The binder covers an exposed β-strand and the neighboring surface of a thioesterase from Actinomycetota. It is a 69-residue minibinder that pairs its fourth strand with the target's strand, backbone to backbone, and rests a helix nearby.

Target sequence: MSIEPPTDRSAYDFSHRIRVRFAETDAMGIVHHSRYLPYLEEARVEYLRHIGHPYHEIRAEGVDMAVLEAGVQYRQPLKFDDLVDVHVAMGPITRATFQMVYLLTVGEIVHSTGITVHGAVTPEGRPTRLPAWLRGFSNEAPGT

Starting binder: MLELLERYRDANGDYVLRWRDLDAPGSPDPIVIVRPMPDGSMIYIYRMPKLGHYFETAADIERFVAENN

This is the structural model for those sequences.
């Protein structure tokens, strides 16, 4: 991972709200670091739906978007019953990979940032080119 | 079920944790890198080798696609 995700919510153009459930927390009511990855996934799936490319349609075209790497920076813990806004934006895109960036807030308070790196693969697991609609995103001005 | 196999500090000062997935004994071992930050926060990097088994980095995938497309 080559960049630190922005902590300013204005850098993100989509938000998905998740409530922290009891099953995700330890005896102190704190979310374990590994439980953040499903939050990122849920927001990513909703972001793709929001931009008109629901994940099931991408898979129907013969492309799976494998997670190659994920990074999360933990600044403040999430707790049971928190309403978490997961802000999402598209990151760098190449011929074969793309990144997404995430900002997790409770109210106006920054709790975490995240990044995921994805590769397009065939059903057989071989790398392939990203869909053309996705490659078209990469040159939009990052300050919108 | 994950079992911790190794824990060490690398040359960059990061903590590297290698796990064994006991439910998938033939799969590559997941790796977590933990990087303490000067402001007291922690960065966790999760590498999923079984999803990218033949290609360990994004750069490897980019090279393969460039050479074969």
């Amino acid at each position: 991972m080559s960049i630190e995700p922005p902590t300013d919510r204005s850098a993100y153009d989509f938000s998905h709200r998740i409530r922290v459930r009891f099953a995700e927390t330890d005896a102190m009511g704190i979310v374990h670091h590994s439980r953040y990855l499903p939050y990122l996934e849920e927001a990513r799936v909703e972001y793709l739906r929001h931009i008109g490319h629901p994940y099931h349609e991408i898979r129907a075209e013969g492309v799976d978007m494998a997670v190659l790497e994920a990074g999360v920076q933990y600044r403040q813990p999430l707790k049971f019953d928190d309403l978490v806004d997961v802000h999402v934006a598209m990151g760098p895109i190449t011929r074969a990979t793309f990144q997404m960036v995430y900002l997790l807030t409770v109210g106006e308070i920054v709790h975490s940032t995240g990044i995921t790196v994805h590769g397009a693969v065939t059903p057989e697991g071989r790398p392939t080119r990203l869909p053309a609609w996705l490659r078209g995103f990469s040159n939009e001005a990052p300050g919108t | 079920m994950l079992e911790l196999l190794e824990r060490y500090r690398d040359a960059n000062g990061d903590y590297v944790l290698r796990w064994r997935d006991l439910d998938a004994p033939g799969s590559p071992d997941p790796i977590v890198i933990v990087r303490p930050m000067p402001d007291g926060s922690m960065i966790y990097i999760y590498r999923m080798p079984k999803l990218g088994h033949y290609f360990e980095t994004a750069a490897d995938i980019e090279r393969f696609v460039a050479e074969n497309n």

All structures and binding outcomes here are predicted from modeled complexes, not measured. Every mutation is in the binder and is made on the best design so far.

## Round 1

Q: Would swapping the starting design for the aspartate 39 to glutamine variant improve binding?

A: No, a predicted setback. Binder Asp39, in a loop, forms a salt bridge with target Arg75. Neutral glutamine cannot, which may be why the variant has no reliable modeled placement.

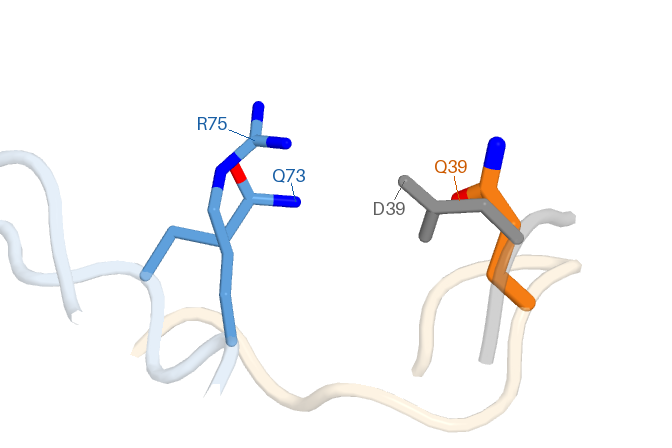
Aspartate 39 to glutamine, with the old side chain gray, the new one orange, and target Gln73 and Arg75 blue. Each close-up shows one of several predicted models, with close polar atoms joined by dashes; the text goes by what most predictions agree on, which may be fewer bonds.

## Round 2

Q: Briefly: aspartate 39 to lysine plus isoleucine 45 to leucine, and binding?

A: The pair greatly impairs predicted binding. Lysine would bring a like charge toward target Arg75, while leucine reshapes a strand residue resting against target Met1 and Glu69. Repulsion is plausible, but the new complex is too uncertain to show it.

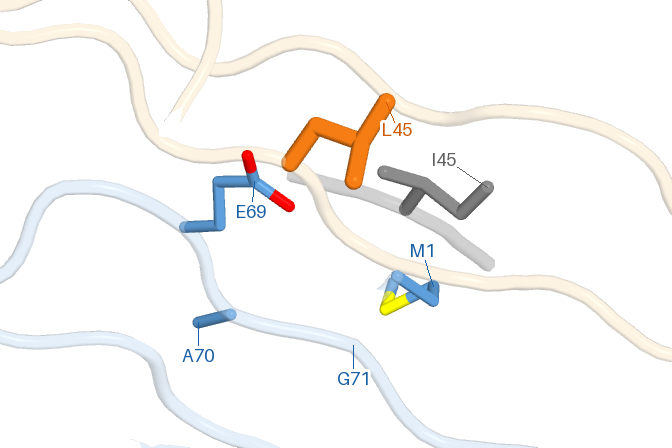
Isoleucine 45 to leucine, with target Met1, Glu69, Ala70 and Gly71.

## Round 3

Q: Suppose someone changes leucine 51 to lysine and glutamate 62 to histidine. Is that an upgrade?

A: Yes, a predicted upgrade, and both helix mutations carry forward. Binder Lys51 forms a salt bridge with target Glu41, where leucine had no steady partner, while His62 gives up glutamate's hydrogen bonds to target Thr94 and Thr97. The binder also shifts: its Phe55 leaves target Pro127, and its Ile61 trades target Leu68 for His33. Neither mutation can be credited alone.

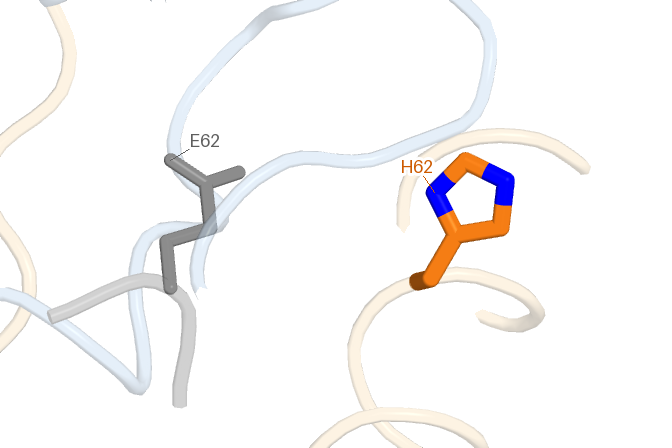
Glutamate 62 to histidine, with the old binder laid onto the new pose and no target residue near enough to draw.

## Round 4

Q: Would a variant with lysine 51 to glycine and phenylalanine 55 to glutamate improve on the best design so far?

A: No, a modeled setback. Binder position 55 goes from lying against target Ser34 and Arg35 to forming a salt bridge with Arg35, but the bridge to target Glu41 disappears, as does binder Ser41's contact with target Arg75. Flexible glycine may also loosen the helix.

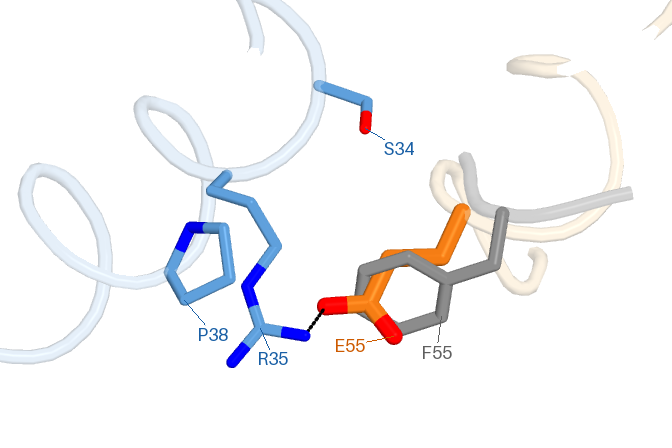
Phenylalanine 55 to glutamate, with target Ser34, Arg35 and Pro38.

## Round 5

Q: Briefly: tyrosine 54 to histidine, and binding?

A: It impairs predicted binding. Both rings reach from the binder's helix to target Leu37, so the contacts leave this unexplained. Smaller, more polar histidine may cover leucine less well.

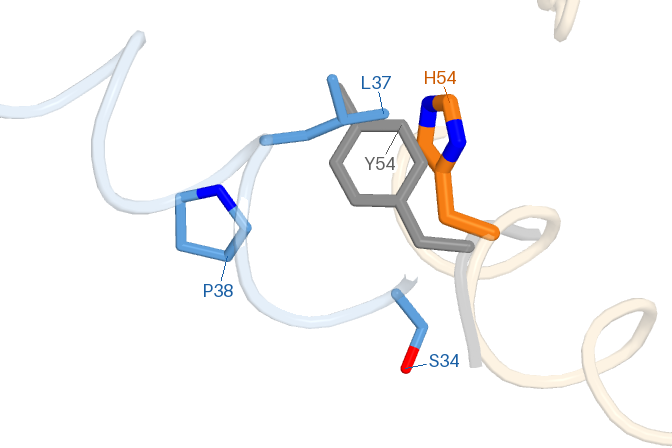
Tyrosine 54 to histidine, with target Ser34, Leu37 and Pro38.

## Round 6

Q: Suppose someone mutates isoleucine 43 to asparagine. Is that an upgrade?

A: No, a large predicted downgrade. Binder Ile43 lies against target Gln73, and the variant cannot be placed with confidence. Asparagine is polar and favors strands less, so it may unsettle the pairing.

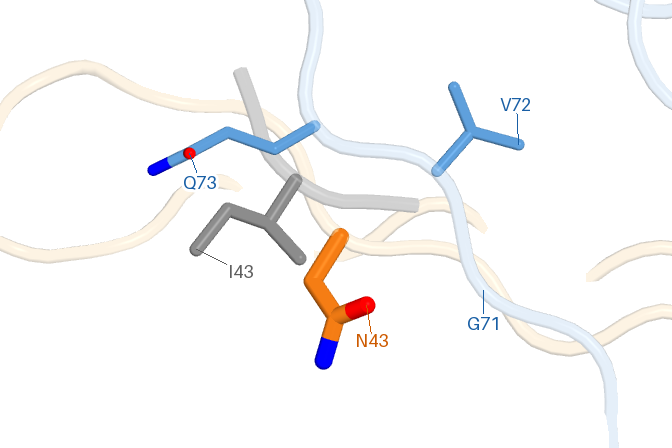
Isoleucine 43 to asparagine, with target Gly71, Val72 and Gln73.

## Round 7

Q: Would adopting methionine 42 to isoleucine and tyrosine 44 to phenylalanine improve binding?

A: No, the predicted change is lateral, and neither is kept. Both strand positions retain their backbone hydrogen bonds, and binder Phe44 still meets target His33 and Tyr74, suggesting the hydroxyl is dispensable. Elsewhere, the binder gains packing against target Gln73 and Ile3, while its Ile61 leaves target His33.

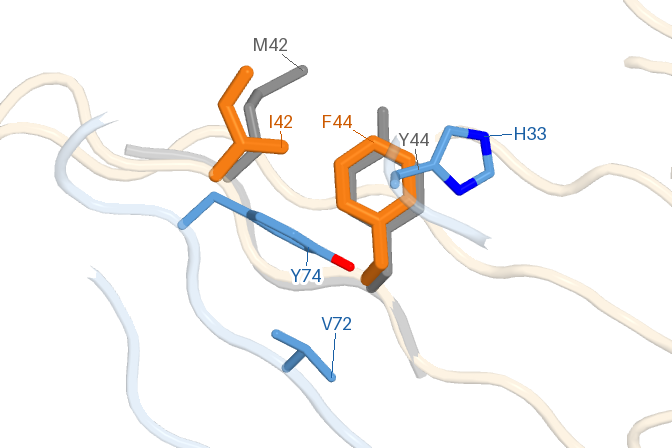
Tyrosine 44 to phenylalanine and methionine 42 to isoleucine, with target His33, Val72 and Tyr74.

## Round 8

Q: Briefly: aspartate 39 to glutamine, now in the round 3 design?

A: It greatly impairs predicted binding. Again the charge facing target Arg75 is removed and no dependable pose emerges, suggesting the salt bridge still matters after the binder's shift.

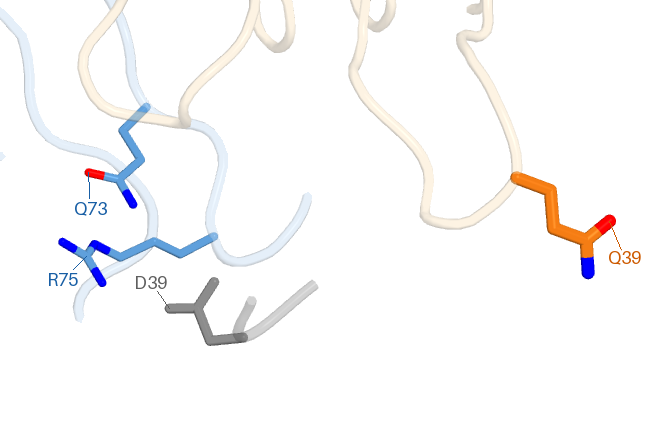
Aspartate 39 to glutamine, laid onto the earlier design's pose, with target Gln73 and Arg75.

## Round 9

Q: Suppose someone changes phenylalanine 55 to glutamate and histidine 62 to aspartate. Is that an upgrade?

A: Yes, a large predicted upgrade, and both carry forward. Binder Glu55 replaces aromatic packing with a salt bridge to target Arg35, and Asp62 hydrogen-bonds to target His32 and His33, where histidine had no steady partner. Binder Met48 gains contact with target Leu68, while Tyr46 loses its hydrogen bond to target His33 and its packing against Ala70. Glu55 also appears in the round 4 setback, so the accompanying mutation seems to matter.

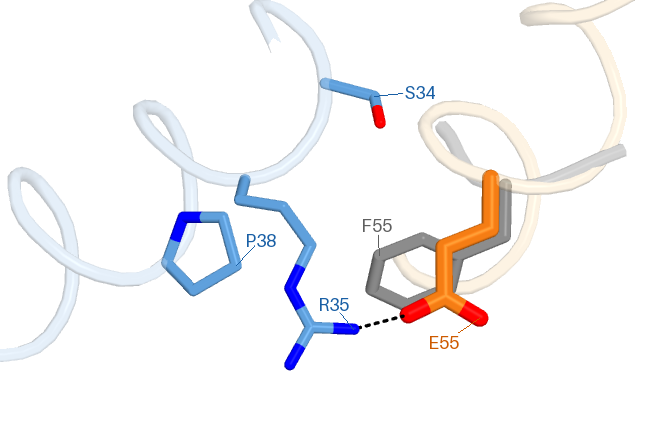
Phenylalanine 55 to glutamate, with target Ser34, Arg35 and Pro38.

## Round 10

Q: Would a variant with aspartate 39 to asparagine and isoleucine 45 to valine improve on the best design so far?

A: No, a computed setback. Binder Asp39 only grazes target Gln73 and Arg75 in this model, and asparagine makes no lasting contact. Valine, like isoleucine, rests against target Glu69. The lost charge may matter, but these small contact changes do not settle the cause.

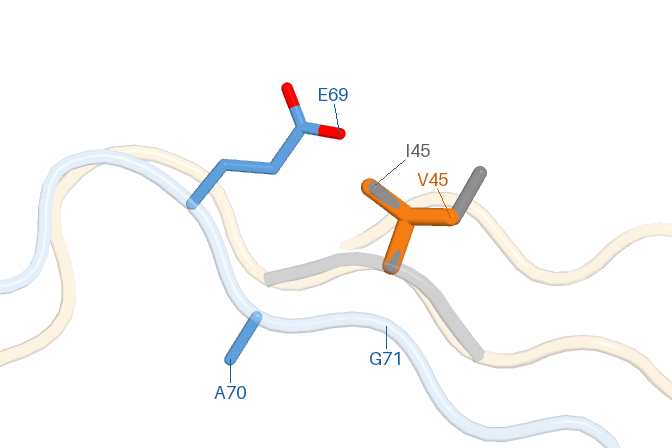
Isoleucine 45 to valine, with target Glu69, Ala70 and Gly71.

## Round 11

Q: Briefly: tyrosine 44 to isoleucine, and binding?

A: It improves predicted binding and is kept. The contacts do not show why: both residues touch target His33 and Tyr74 and pair backbones with target Val72. Branched isoleucine favors strands and may fit this space more snugly.

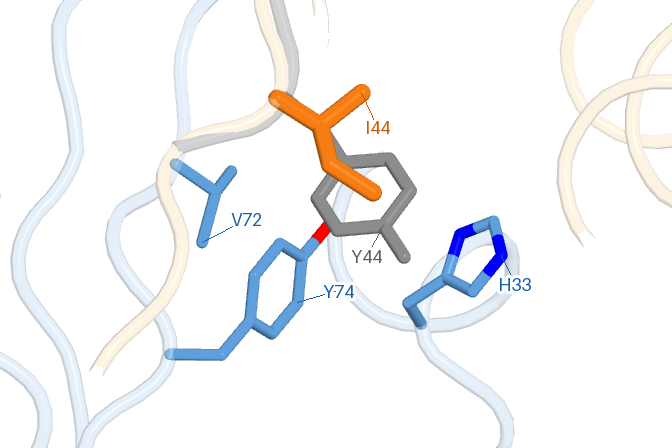
Tyrosine 44 to isoleucine, with target His33, Val72 and Tyr74.

## Round 12

Q: Suppose someone mutates arginine 47 to tyrosine and aspartate 62 to serine. Is that an upgrade?

A: No, a predicted downgrade. On the binder's strand, Tyr47 only leans on target Glu69, where arginine formed a salt bridge, and Ile45 loses touch with that glutamate. Binder Ser62 hydrogen-bonds to target His32 but no longer His33. Either mutation could be responsible.

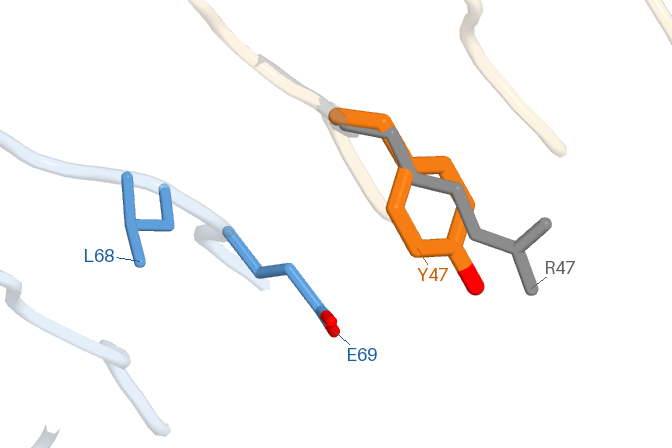
Arginine 47 to tyrosine, with target Leu68 and Glu69.

## Round 13

Q: Would adopting tyrosine 46 to leucine and glutamate 55 to glutamine improve binding?

A: No, a modeled setback. Binder Leu46 preserves the strand's contact with target Leu37 and backbone bond to Ala70. Binder Gln55 trades the salt bridge with target Arg35 for a hydrogen bond to the backbone of Ser34. The lost charge is a plausible cause, though the lost ring may contribute.

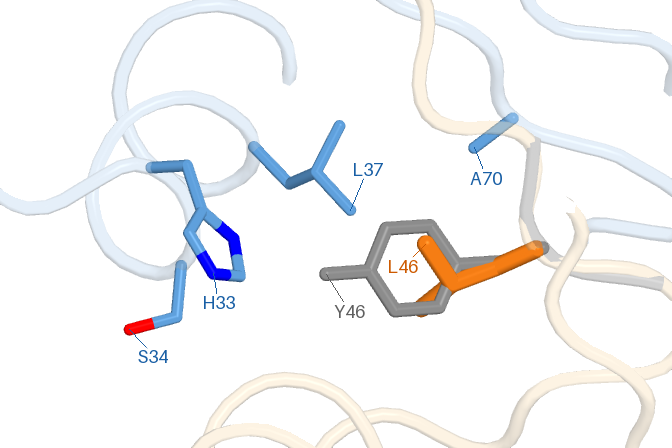
Tyrosine 46 to leucine, with target His33, Ser34, Leu37 and Ala70.

## Round 14

Q: Briefly: methionine 42 to tryptophan plus proline 49 to asparagine, and binding?

A: The pair severely impairs predicted binding. Binder Met42 pairs backbones with target Tyr74, and loop residue Pro49 sits against target Val67. The variant has no trustworthy pose, so crowding by tryptophan and a slacker loop remain guesses.

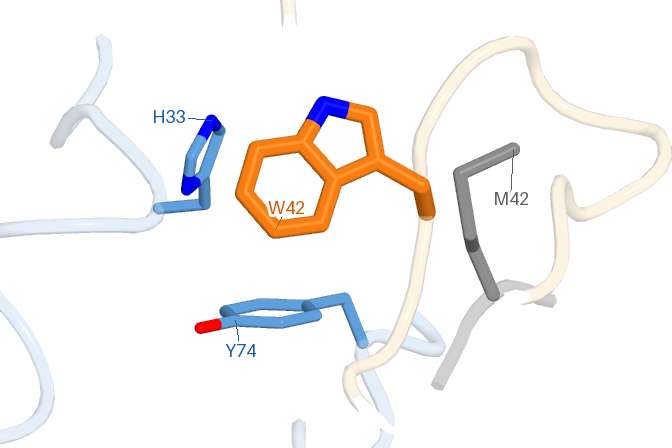
Methionine 42 to tryptophan, laid onto the earlier design's pose, with target His33 and Tyr74.

## Round 15

Q: Suppose someone changes isoleucine 44 to valine and aspartate 62 to threonine. Is that an upgrade?

A: No, a large computed downgrade. The binder's shorter Val44 keeps target Val72 and Tyr74 but misses His33. Its Thr62 merely brushes target His32 and His33, without aspartate's hydrogen bonds. Both loosen the hold on His33, which may explain the drop.

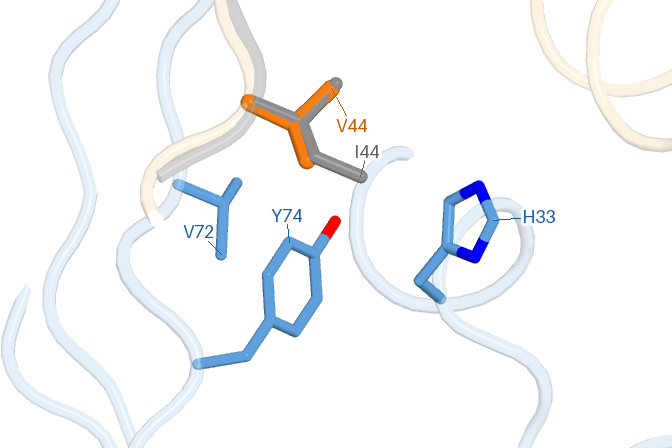
Isoleucine 44 to valine, with target His33, Val72 and Tyr74.

## Round 16

Q: Would a variant with serine 41 to methionine and aspartate 62 to leucine improve on the best design so far?

A: No, a major predicted setback. These nonpolar replacements forfeit hydrogen bonds from binder Ser41, on the strand, to target Gln73 and from binder Asp62 to target His32 and His33. Contact with target Arg75 survives, but the binder's loop stops packing against target Val67 and Leu68.

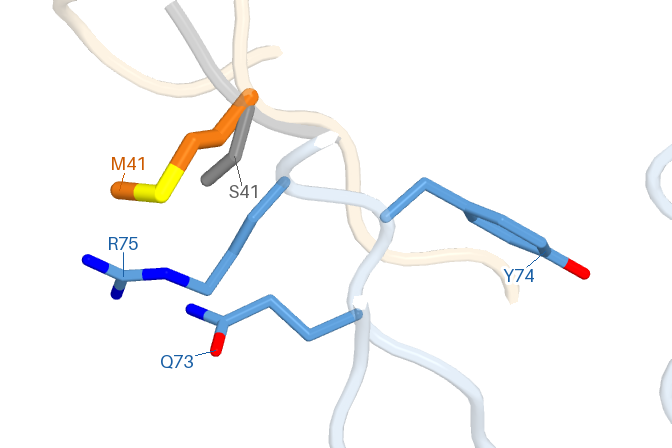
Serine 41 to methionine, with target Gln73, Tyr74 and Arg75.

## Round 17

Q: Briefly: isoleucine 61 to proline, and binding?

A: It greatly impairs predicted binding. Binder Ile61 rests on target His33, which proline hardly reaches. Proline also lacks a backbone NH and probably distorts the helix. Binder Tyr46 regains its hydrogen bond to His33, apparently without compensating.

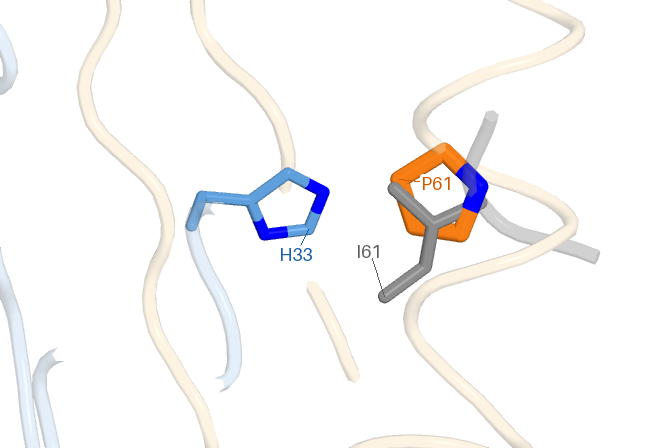
Isoleucine 61 to proline, with target His33.

## Round 18

Q: Suppose someone mutates lysine 51 to asparagine. Is that an upgrade?

A: No, the prediction is more of a wash, and lysine stays. Binder Asn51 loses the salt bridge to target Glu41 and finds no steady replacement. That bridge therefore seems to add little, hinting that the cost in round 4 comes from glycine itself.

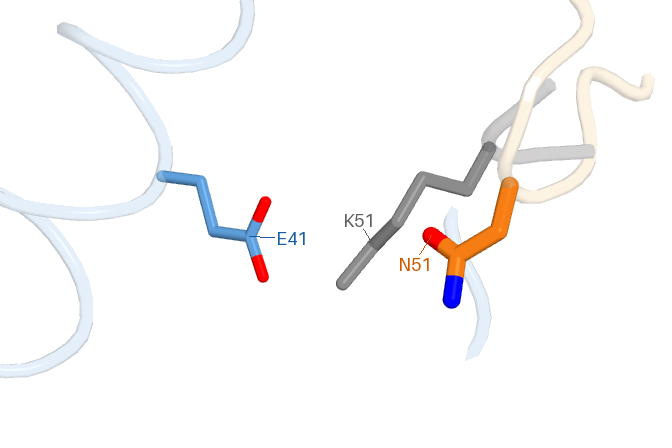
Lysine 51 to asparagine, with target Glu41.

## Round 19

Q: Would adopting serine 41 to isoleucine and tyrosine 54 to methionine improve binding?

A: No, a large modeled setback. Binder Ile41 touches target Gln73 and Arg75 but lacks serine's hydrogen bond to Gln73, while binder Met54 still meets target Leu37. The missing hydrogen bond echoes round 16 and the missing tyrosine echoes round 5, so both may contribute.

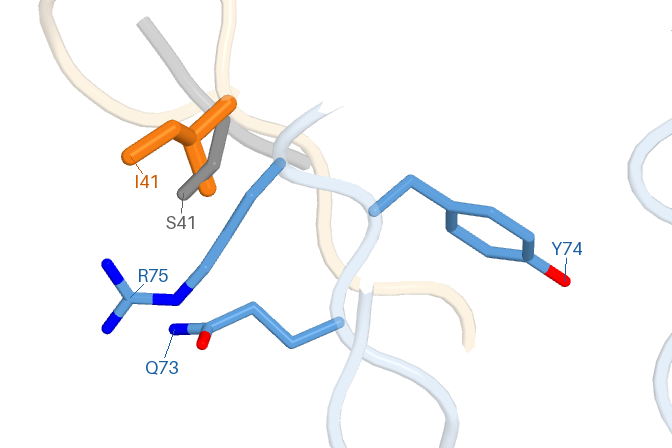
Serine 41 to isoleucine, with target Gln73, Tyr74 and Arg75.

## What the target wants

The best design overall comes from round 11 and is predicted to bind far better than the start. It carries tyrosine 44 to isoleucine, leucine 51 to lysine, phenylalanine 55 to glutamate and glutamate 62 to aspartate.

Final binder: MLELLERYRDANGDYVLRWRDLDAPGSPDPIVIVRPMPDGSMIIIYRMPKKGHYEETAADIDRFVAENN

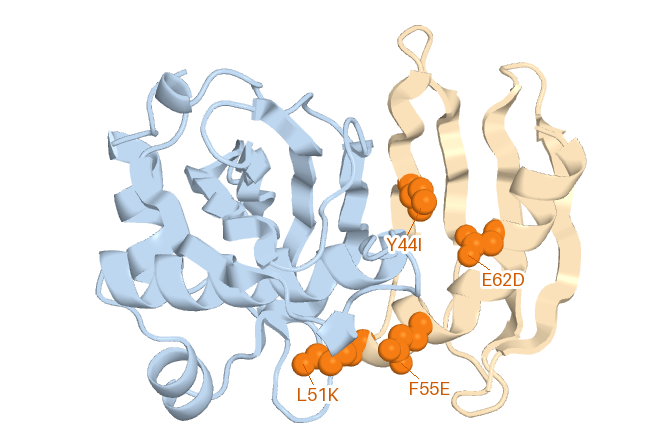
The final complex, with the target pale blue, the binder pale orange and side chains that differ from the start as orange spheres.

The predictions favor a binder whose positions 42, 44, 46 and 48 pair backbones with target Tyr74, Val72, Ala70 and Leu68. Along this stretch they favor isoleucine at binder positions 43 and 44, flanked by polar partners: Asp39 for target Arg75 and, on evidence from paired mutations only, Ser41 for target Gln73 and Arg47 for target Glu69.

On the binder's helix, they favor Tyr54 against target Leu37, Ile61 against target His33, and two acids together: Glu55 for target Arg35 and Asp62 for target His32 and His33. The charge at binder position 51 appears optional.

The predictions weigh against removing the binder's acids at 39, 55 and 62, replacing its hydrogen-bonding side chains with greasy ones, putting asparagine at position 43, and placing proline, or possibly glycine, in its helix.